# A minibinder against a YwqK family antitoxin

## The starting interface

The starting design is a 63-residue minibinder set against a YwqK family toxin-antitoxin system antitoxin from Ruminococcus albus.

Target sequence: MKPSEIDVLSKEYVIEHGTEFHGEEICWGGDYGDLVCSSEGVPFTGLLFELYRNGNLAYYSYYEKGRQHGLSIRFHVSGNIESCGVFAGGFPVGKSYEWYDSGKLKLIRDHYKNDYHYKYTEYDENEDIVRQGEA

Starting binder sequence: EPIDLKDIPELEVEIEGKTVIARLPLASKHRIMEQENGRDKLLEALSREFGVAFSEVKIRPLR

Predicted structure:
């Protein structure tokens, strides 16, 4: 999967339609799935985003009732895509992908149980497999 | 695979005895917690960086 094949929302769209994460408005959960809340402690529903200090988009994800639900995208500090995955009820579903800043594929995770168990393939920047396994 | 602290953008660290507080972007928390034993790997990386055998790491948002 190449970065150009991902239908990524623009920074402008995300800022216009999303809610910015500011830290004091979040209730961090345990090791599995964070519960994201408003400043009044209400579980968040909507598009959440975060910016790096340089102003580049760091992250956006859809949430329902404080848990990730839908597409989730992370970015390198450069603004290039770092990862893409889908969540349901706070759990990853199906395949997720990570890329080096160069745009070369770094990691594929297959969440074959639609939870945090996965099979993975890890690549180096020469596109050679360096590790495979299951967690 | 150990966590490389250089891969955590905007990381801020506070030390309180044997407890280390890592303030980092939500994106970085997601990346770390997706890894098998990610919290323990972060604790180990911080302990190595500061030369202290920390007993726990607290992950907090920036600010």
């Amino acid at each position: 999967m190449k970065p150009s094949e991902i239908d990524v929302l623009s920074k402008e769209y995300v800022i216009e339609h999303g809610t910015e994460f500011h830290g004091e408005e979040i209730c961090w959960g345990g090791d599995y799935g964070d519960l994201v809340c408003s400043s009044e402690g209400v579980p968040f529903t909507g598009l959440l985003f975060e910016l790096y200090r340089n102003g580049n988009l760091a992250y956006y994800s859809y949430y329902e009732k404080g848990r990730q639900h839908g597409l989730s995208i992370r970015f390198h500090v450069s603004g290039n895509i770092e990862s893409c995955g889908v969540f349901a009820g706070g759990f990853p579903v199906g395949k997720s992908y990570e890329w080096y800043d160069s745009g070369k594929l770094k990691l594929i995770r297959d969440h074959y149980k639609n939870d945090y168990h996965y099979k993975y393939t890890e690549y180096d920047e020469n596109e050679d497999i360096v590790r495979q396994g299951e967690a | 695979e150990p966590i490389d602290l250089k891969d955590i953008p905007e990381l801020e660290v506070e030390i309180e005895g044997k407890t280390v507080i890592a303030r980092l972007p939500l994106a970085s928390k997601h990346r770390i917690m997706e890894q098998e034993n990610g919290r323990d790997k972060l604790l180990e990386a911080l302990s190595r960086e500061f030369g202290v055998a920390f007993s726990e790491v607290k992950i907090r948002p920036l600010r």

The binder's first helix lies on target strands bearing Trp28, Glu50, Tyr59 and Arg74. A binder loop meets the target's Tyr52 and Arg53, and the binder's third strand rests against target Trp28. All structures and binding outcomes here are computational estimates, and none has been measured.

Each substitution is made in the working design, the best binder so far.

## The first helix and the residues leading into it

Does the design with p.Leu26Val and p.Lys29Val represent a predicted improvement in binding? No, a large regression. In the first helix, Leu26 packs against the target's Phe21, Trp28 and Tyr59, while Lys29 lies on Trp28 and pairs with Asp34. The variant has no reliable placement. Valine is shorter than either and less suited to helices, which may explain the loss.

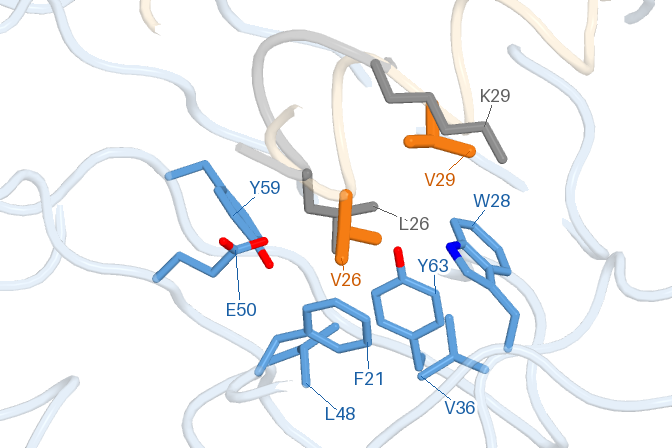
The p.Leu26Val and p.Lys29Val sites near target Phe21, Trp28 and Tyr59, with old side chains gray, new ones orange and target residues blue. Here and below, any dashes link polar atoms that lie close in one sampled model; the text follows the consensus of the predictions, so the two can differ.

Is the design with p.Leu24Tyr and p.Arg31Lys predicted to bind more strongly? No, far more weakly. Leu24, in the second strand, only grazes target Trp28, and the helix's Arg31 packs against target Arg74. The variant cannot be placed with confidence. Tyrosine may be too bulky, or lysine may miss arginine's flat stacking surface; the two are not tested separately.

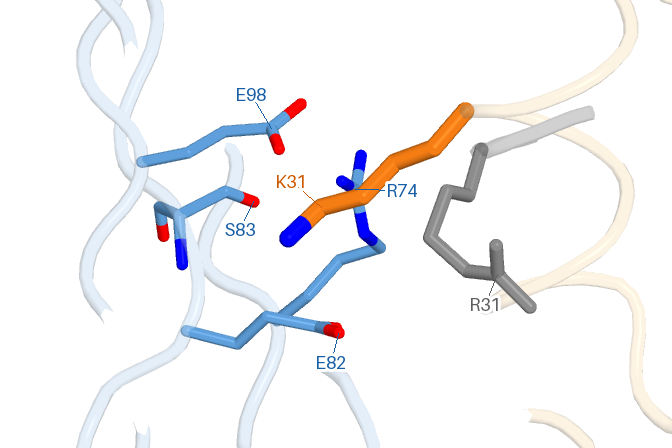
The p.Arg31Lys substitution laid onto the earlier design's pose, near target Arg74 and Glu98.

How should p.Pro25His rank against the working design in predicted binding? Far above it, and it becomes the working design. Just before the first helix, Pro25 hardly reaches target Glu50. Histidine hydrogen-bonds to Glu50 and packs against both it and Tyr52. A polar ring seems well suited to a spot where an acid adjoins an aromatic side chain.

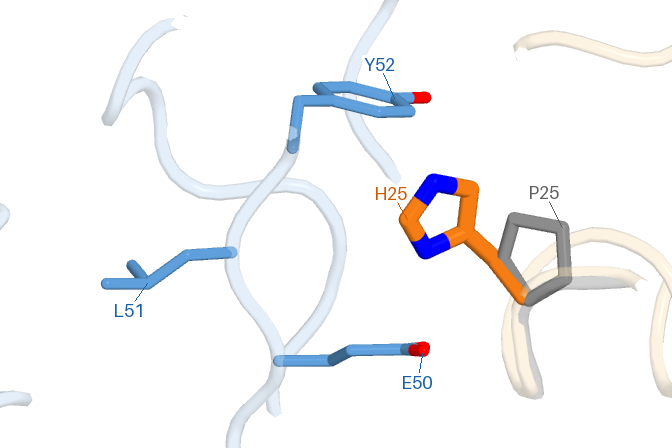
The p.Pro25His substitution beside target Glu50 and Tyr52.

Would p.Ala27Gly with p.Lys58Tyr hurt the binder's predicted grip? No, it should hold about steady, and the working design stays. The helix's Ala27 packs on target Tyr59 and Arg74 and makes a backbone hydrogen bond to Glu50; glycine only brushes them. In the third strand, position 58 goes from grazing target Asp31 to no lasting contact. Binder His30 also loses target Tyr59 and Tyr63, so the contacts leave the even result unexplained.

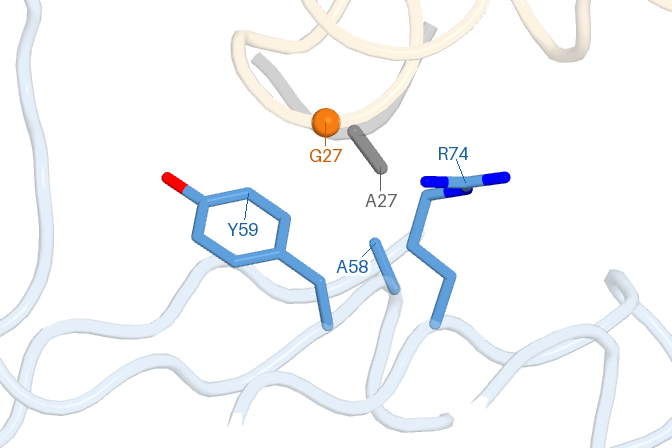
The p.Ala27Gly substitution near target Ala58, Tyr59 and Arg74.

## The charged rim and flanking loops

True or false: p.Glu34Gln is predicted to cost the binder some binding. False; binding is roughly retained, though the substitution is not kept. Glu34, in the first helix, forms salt bridges with target Arg74 and Arg109 but sits near the acidic Glu98. Neutral glutamine only skims Arg74, Phe87 and Tyr118. Lost attraction and relieved repulsion may cancel.

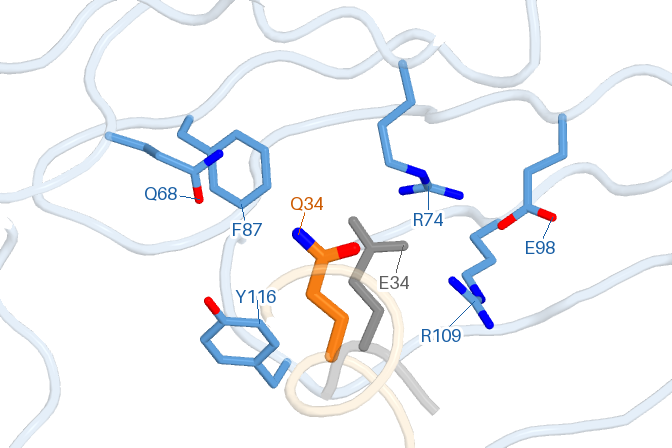
The p.Glu34Gln substitution among target Arg74, Phe87, Glu98 and Arg109.

Is the design with p.Glu34Asp and p.Arg39Leu expected to hold on as well as before? No, less well. The shorter Asp34 gives up its salt bridges and barely reaches target Arg109 and Tyr116. In the second helix, Leu39 loses arginine's pairing with target Asp31 and packing on Tyr32. Binder His30 again loses its tyrosine partners. Since glutamine is tolerated at 34, the loss of Arg39 is a plausible but unisolated cause.

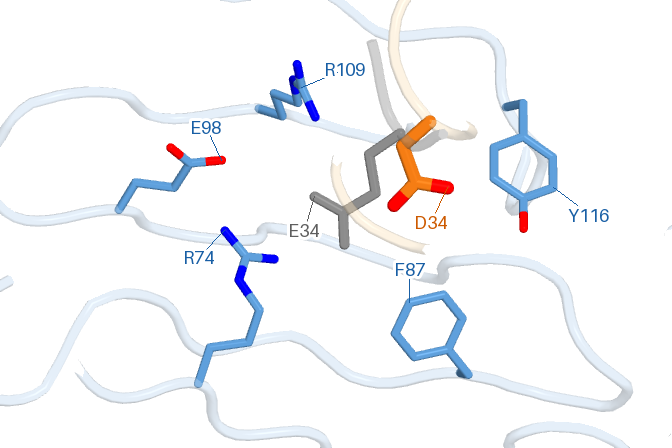
The p.Glu34Asp substitution near target Arg74, Arg109 and Tyr116.

Does p.Arg60Glu represent a predicted improvement? No; binding is about the same, and the working design stays. Arg60, in the third strand, forms a salt bridge with target Asp31, whereas glutamate only grazes Trp28. Binder His30 gains packing on target Gln68. This bridge appears dispensable, as exposed ion pairs often are.

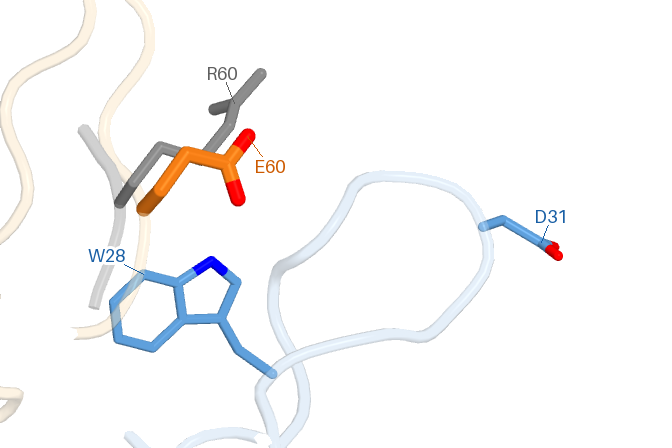
The p.Arg60Glu substitution near target Trp28 and Asp31.

Is the design with p.Pro9Tyr and p.Ile59Arg predicted to bind more strongly? No, far more weakly. The loop residue Pro9 packs on target Tyr52 and Val77, and Ile59, in the third strand, on Trp28. No dependable pose remains. Two compact nonpolar side chains become large, more polar ones, and either could disrupt the fit.

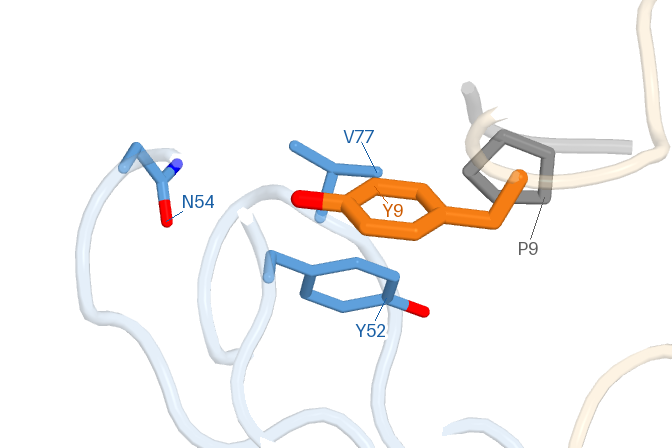
The p.Pro9Tyr substitution laid onto the earlier design's pose, near target Tyr52, Asn54 and Val77.

How should p.Leu62Glu rank against the working design in predicted binding? Below it. Leu62, in the binder's tail, has only glancing contact with target His22 and Arg53. Glutamate gains a salt bridge with Arg53, so the contacts do not explain the decline. An added ion pair is no guarantee of a better design.

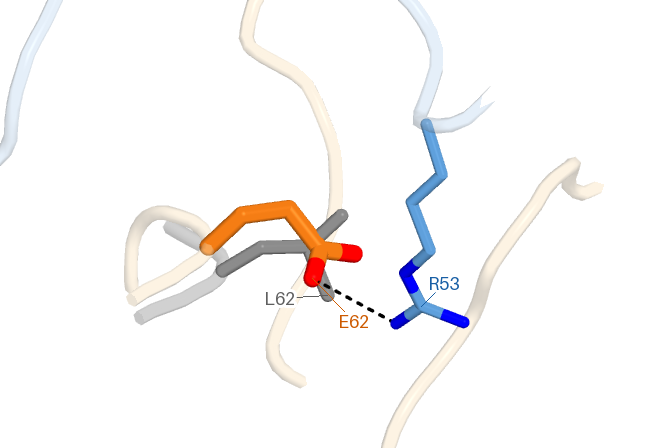
The p.Leu62Glu substitution beside target Arg53.

Would p.Arg31Asn with p.Glu34His hurt the predicted grip? No, it should hold about steady, and neither is kept. In the first helix, Asn31 preserves the packing on target Arg74 and adds a hydrogen bond. His34 trades salt bridges for packing on target Phe87 and Tyr116 and a hydrogen bond to Tyr116. Some contact with target Val77 and Tyr59 is lost elsewhere. This end of the helix seems to accept neutral polar residues.

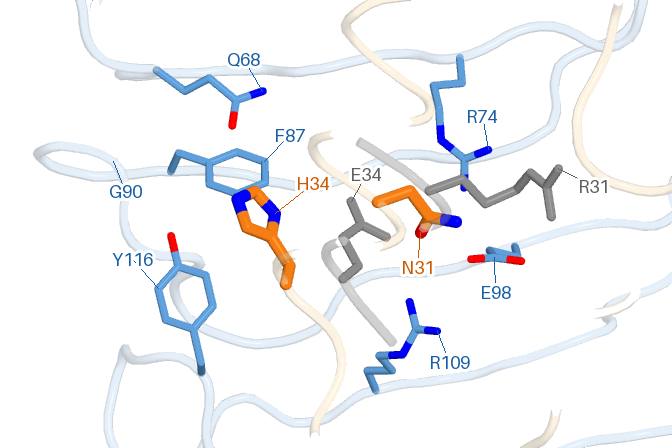
The p.Arg31Asn and p.Glu34His substitutions near target Arg74, Phe87 and Tyr116.

True or false: p.Glu10Ala is predicted to cost some binding. True, binding is lost. The loop residue Glu10 packs on target Tyr52 and Arg53 and hydrogen-bonds to the Arg53 backbone. Alanine keeps only the Arg53 packing, probably because it lacks reach and a polar tip. Binder Leu26 also loses its packing on target Trp28.

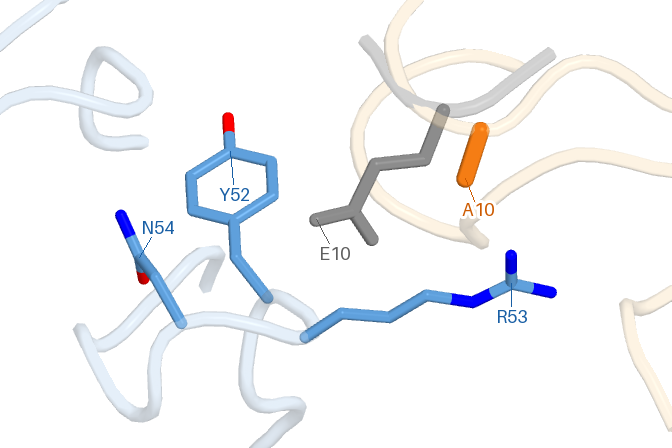
The p.Glu10Ala substitution beside target Tyr52, Arg53 and Asn54.

## The helix face and the Tyr52 loop

Is p.Lys29Phe expected to hold on as well as before? No, far less well. The helix's Lys29 lies against target Trp28, but with phenylalanine the binder finds no convincing position. A rigid ring, like the earlier valine, may be a poor substitute for a flexible chain whose charged tip can reach polar neighbours.

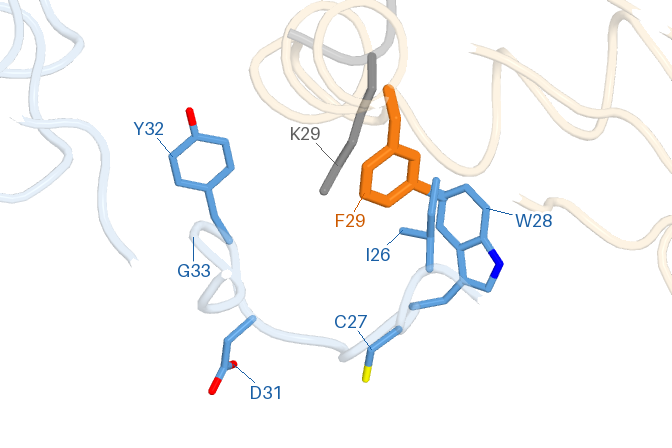
The p.Lys29Phe substitution near target Trp28, Asp31 and Gly33.

Does the design with p.His25Pro and p.His30Gln represent a predicted improvement? No, a large regression. His25 engages target Glu50 and Tyr52, and the helix's His30 hydrogen-bonds to target Tyr59 and Tyr63. Without them the pose is uncertain. Restoring proline undoes the earlier large gain and could account for much of this, leaving glutamine's share unknown.

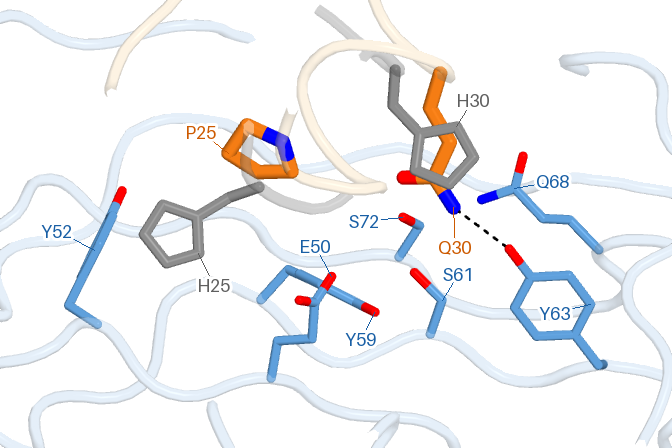
The p.His25Pro and p.His30Gln substitutions near target Glu50, Tyr52, Tyr59 and Tyr63.

Is the design with p.Ala27Ser and p.Phe50Leu predicted to bind more strongly? Yes, and it becomes the working design. Ser27 keeps alanine's packing on target Tyr59 and Arg74 but lacks the backbone hydrogen bond to Glu50. Binder position 50, in the second helix, has no lasting target contact either way. Binder His30 shifts from target Tyr59 to Gln68, and binder Glu34 packs on Tyr116. The helix may sit better, but neither substitution can be credited alone.

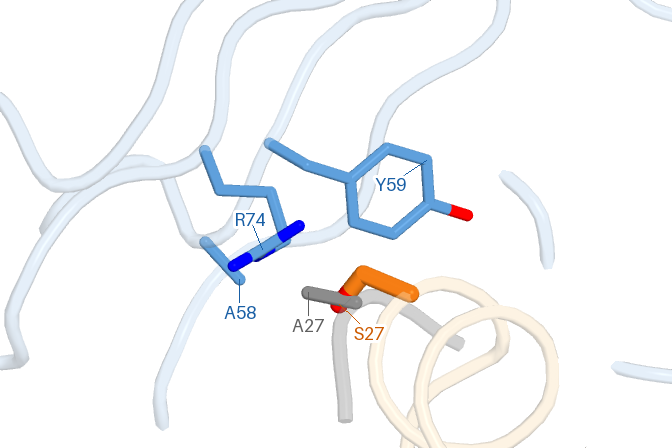
The p.Ala27Ser substitution near target Ala58, Tyr59 and Arg74.

How should the design with p.Glu12Gly and p.Glu34Gly rank in predicted binding? Far below the working design. The first strand loses Glu12's salt bridge with target Arg53, and the first helix loses Glu34's packing on Tyr116. Neither glycine holds a contact, and the binder shifts position. Glycine's flexibility may also loosen the strand and helix.

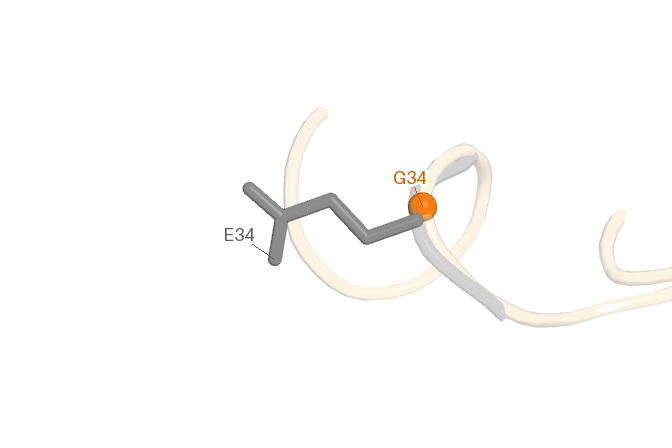
The p.Glu34Gly site, with the old binder laid onto the new pose and no target residue close enough to draw.

Would p.His30Asn hurt the predicted grip? Yes, it would weaken it. On the helix face, His30 hydrogen-bonds to target Tyr63 and packs on Gln68. Asparagine bonds to both Tyr59 and Tyr63 but loses the packing. Histidine's particular shape may matter more than an extra hydrogen bond.

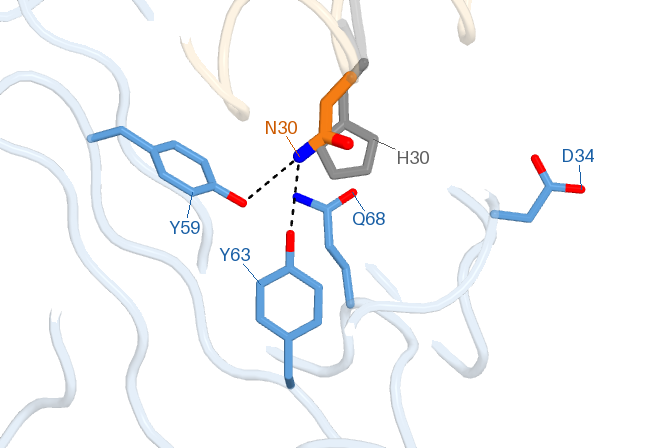
The p.His30Asn substitution near target Tyr59, Tyr63 and Gln68.

True or false: p.Pro9Ser is predicted to cost some binding. True, a great deal. Both residues pack on target Tyr52, so the contacts do not explain it. Proline may hold this binder loop in shape, which would also fit the earlier result involving tyrosine.

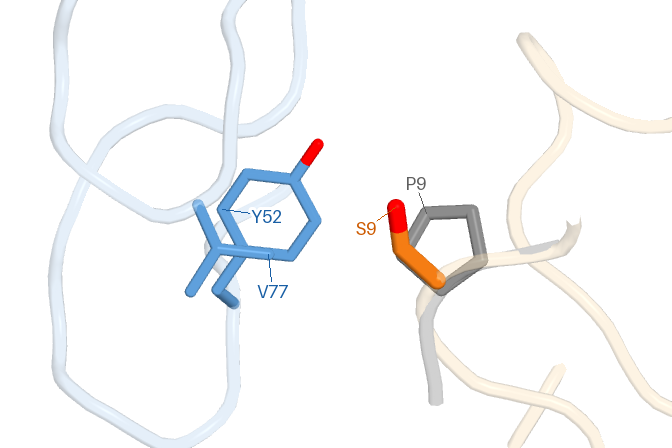
The p.Pro9Ser substitution beside target Tyr52 and Val77.

Is the design with p.Lys29Arg and p.His30Tyr expected to hold on as well as before? No, less well. In the first helix, Arg29 still packs on target Trp28 but exchanges lysine's hydrogen bond to the Gly33 backbone for a salt bridge with Asp34. Tyr30 keeps histidine's contacts with target Tyr63 and Gln68 and adds packing on Asp34. The richer contacts do not explain the decline, though larger side chains may crowd the helix face.

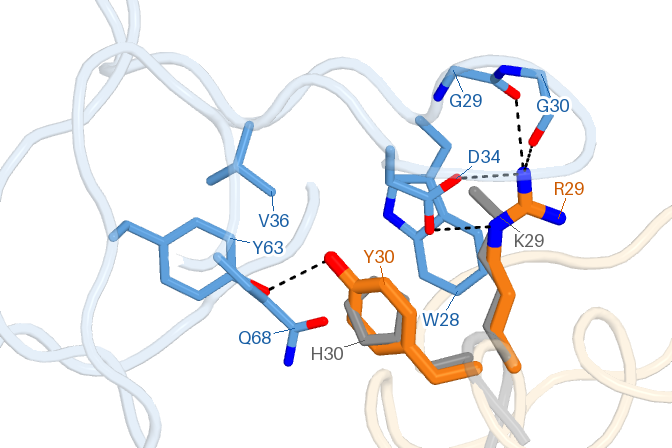
The p.Lys29Arg and p.His30Tyr substitutions near target Trp28, Asp34, Tyr63 and Gln68.

## What the target asks of a binder

The best design carries p.Pro25His, p.Ala27Ser and p.Phe50Leu. It has a confidently modelled interface and is predicted to bind far better than the start.

Final binder sequence: EPIDLKDIPELEVEIEGKTVIARLHLSSKHRIMEQENGRDKLLEALSRELGVAFSEVKIRPLR

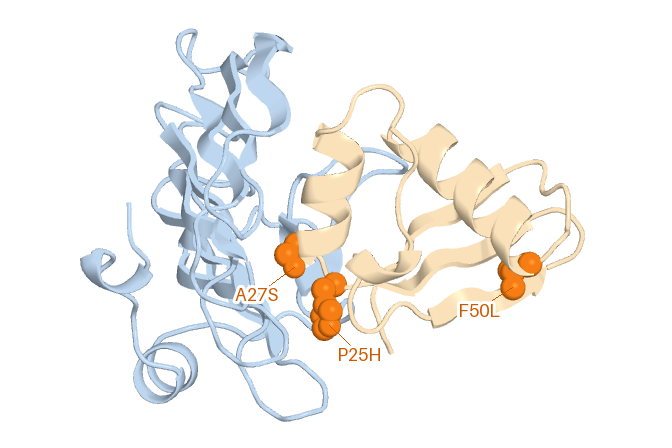
The final complex, with the target pale blue, the binder pale orange and side chains that differ from the start as orange spheres.

The predictions favor histidine at binder position 25, against target Glu50 and Tyr52. Along the helix they favor a small residue at 27, lysine at 29 over target Trp28, and histidine at 30 by Tyr63 and Gln68. Ser27 is supported only together with Leu50. Binder Leu26, Ile59 and Pro61 supply nonpolar packing around target Trp28, though none is tested alone.

At the target's Tyr52 and Arg53 loop, the predictions favor proline at binder position 9 and glutamate at 10, with Glu12 pairing nearby. Binder positions 31, 34 and 60 tolerate some polar alternatives.

They disfavor phenylalanine at 29, asparagine at 30, glutamate at 62 and glycines at 12 and 34 together. Overall, they favor side chains that fit this aromatic, partly polar surface over added bulk or extra salt bridges.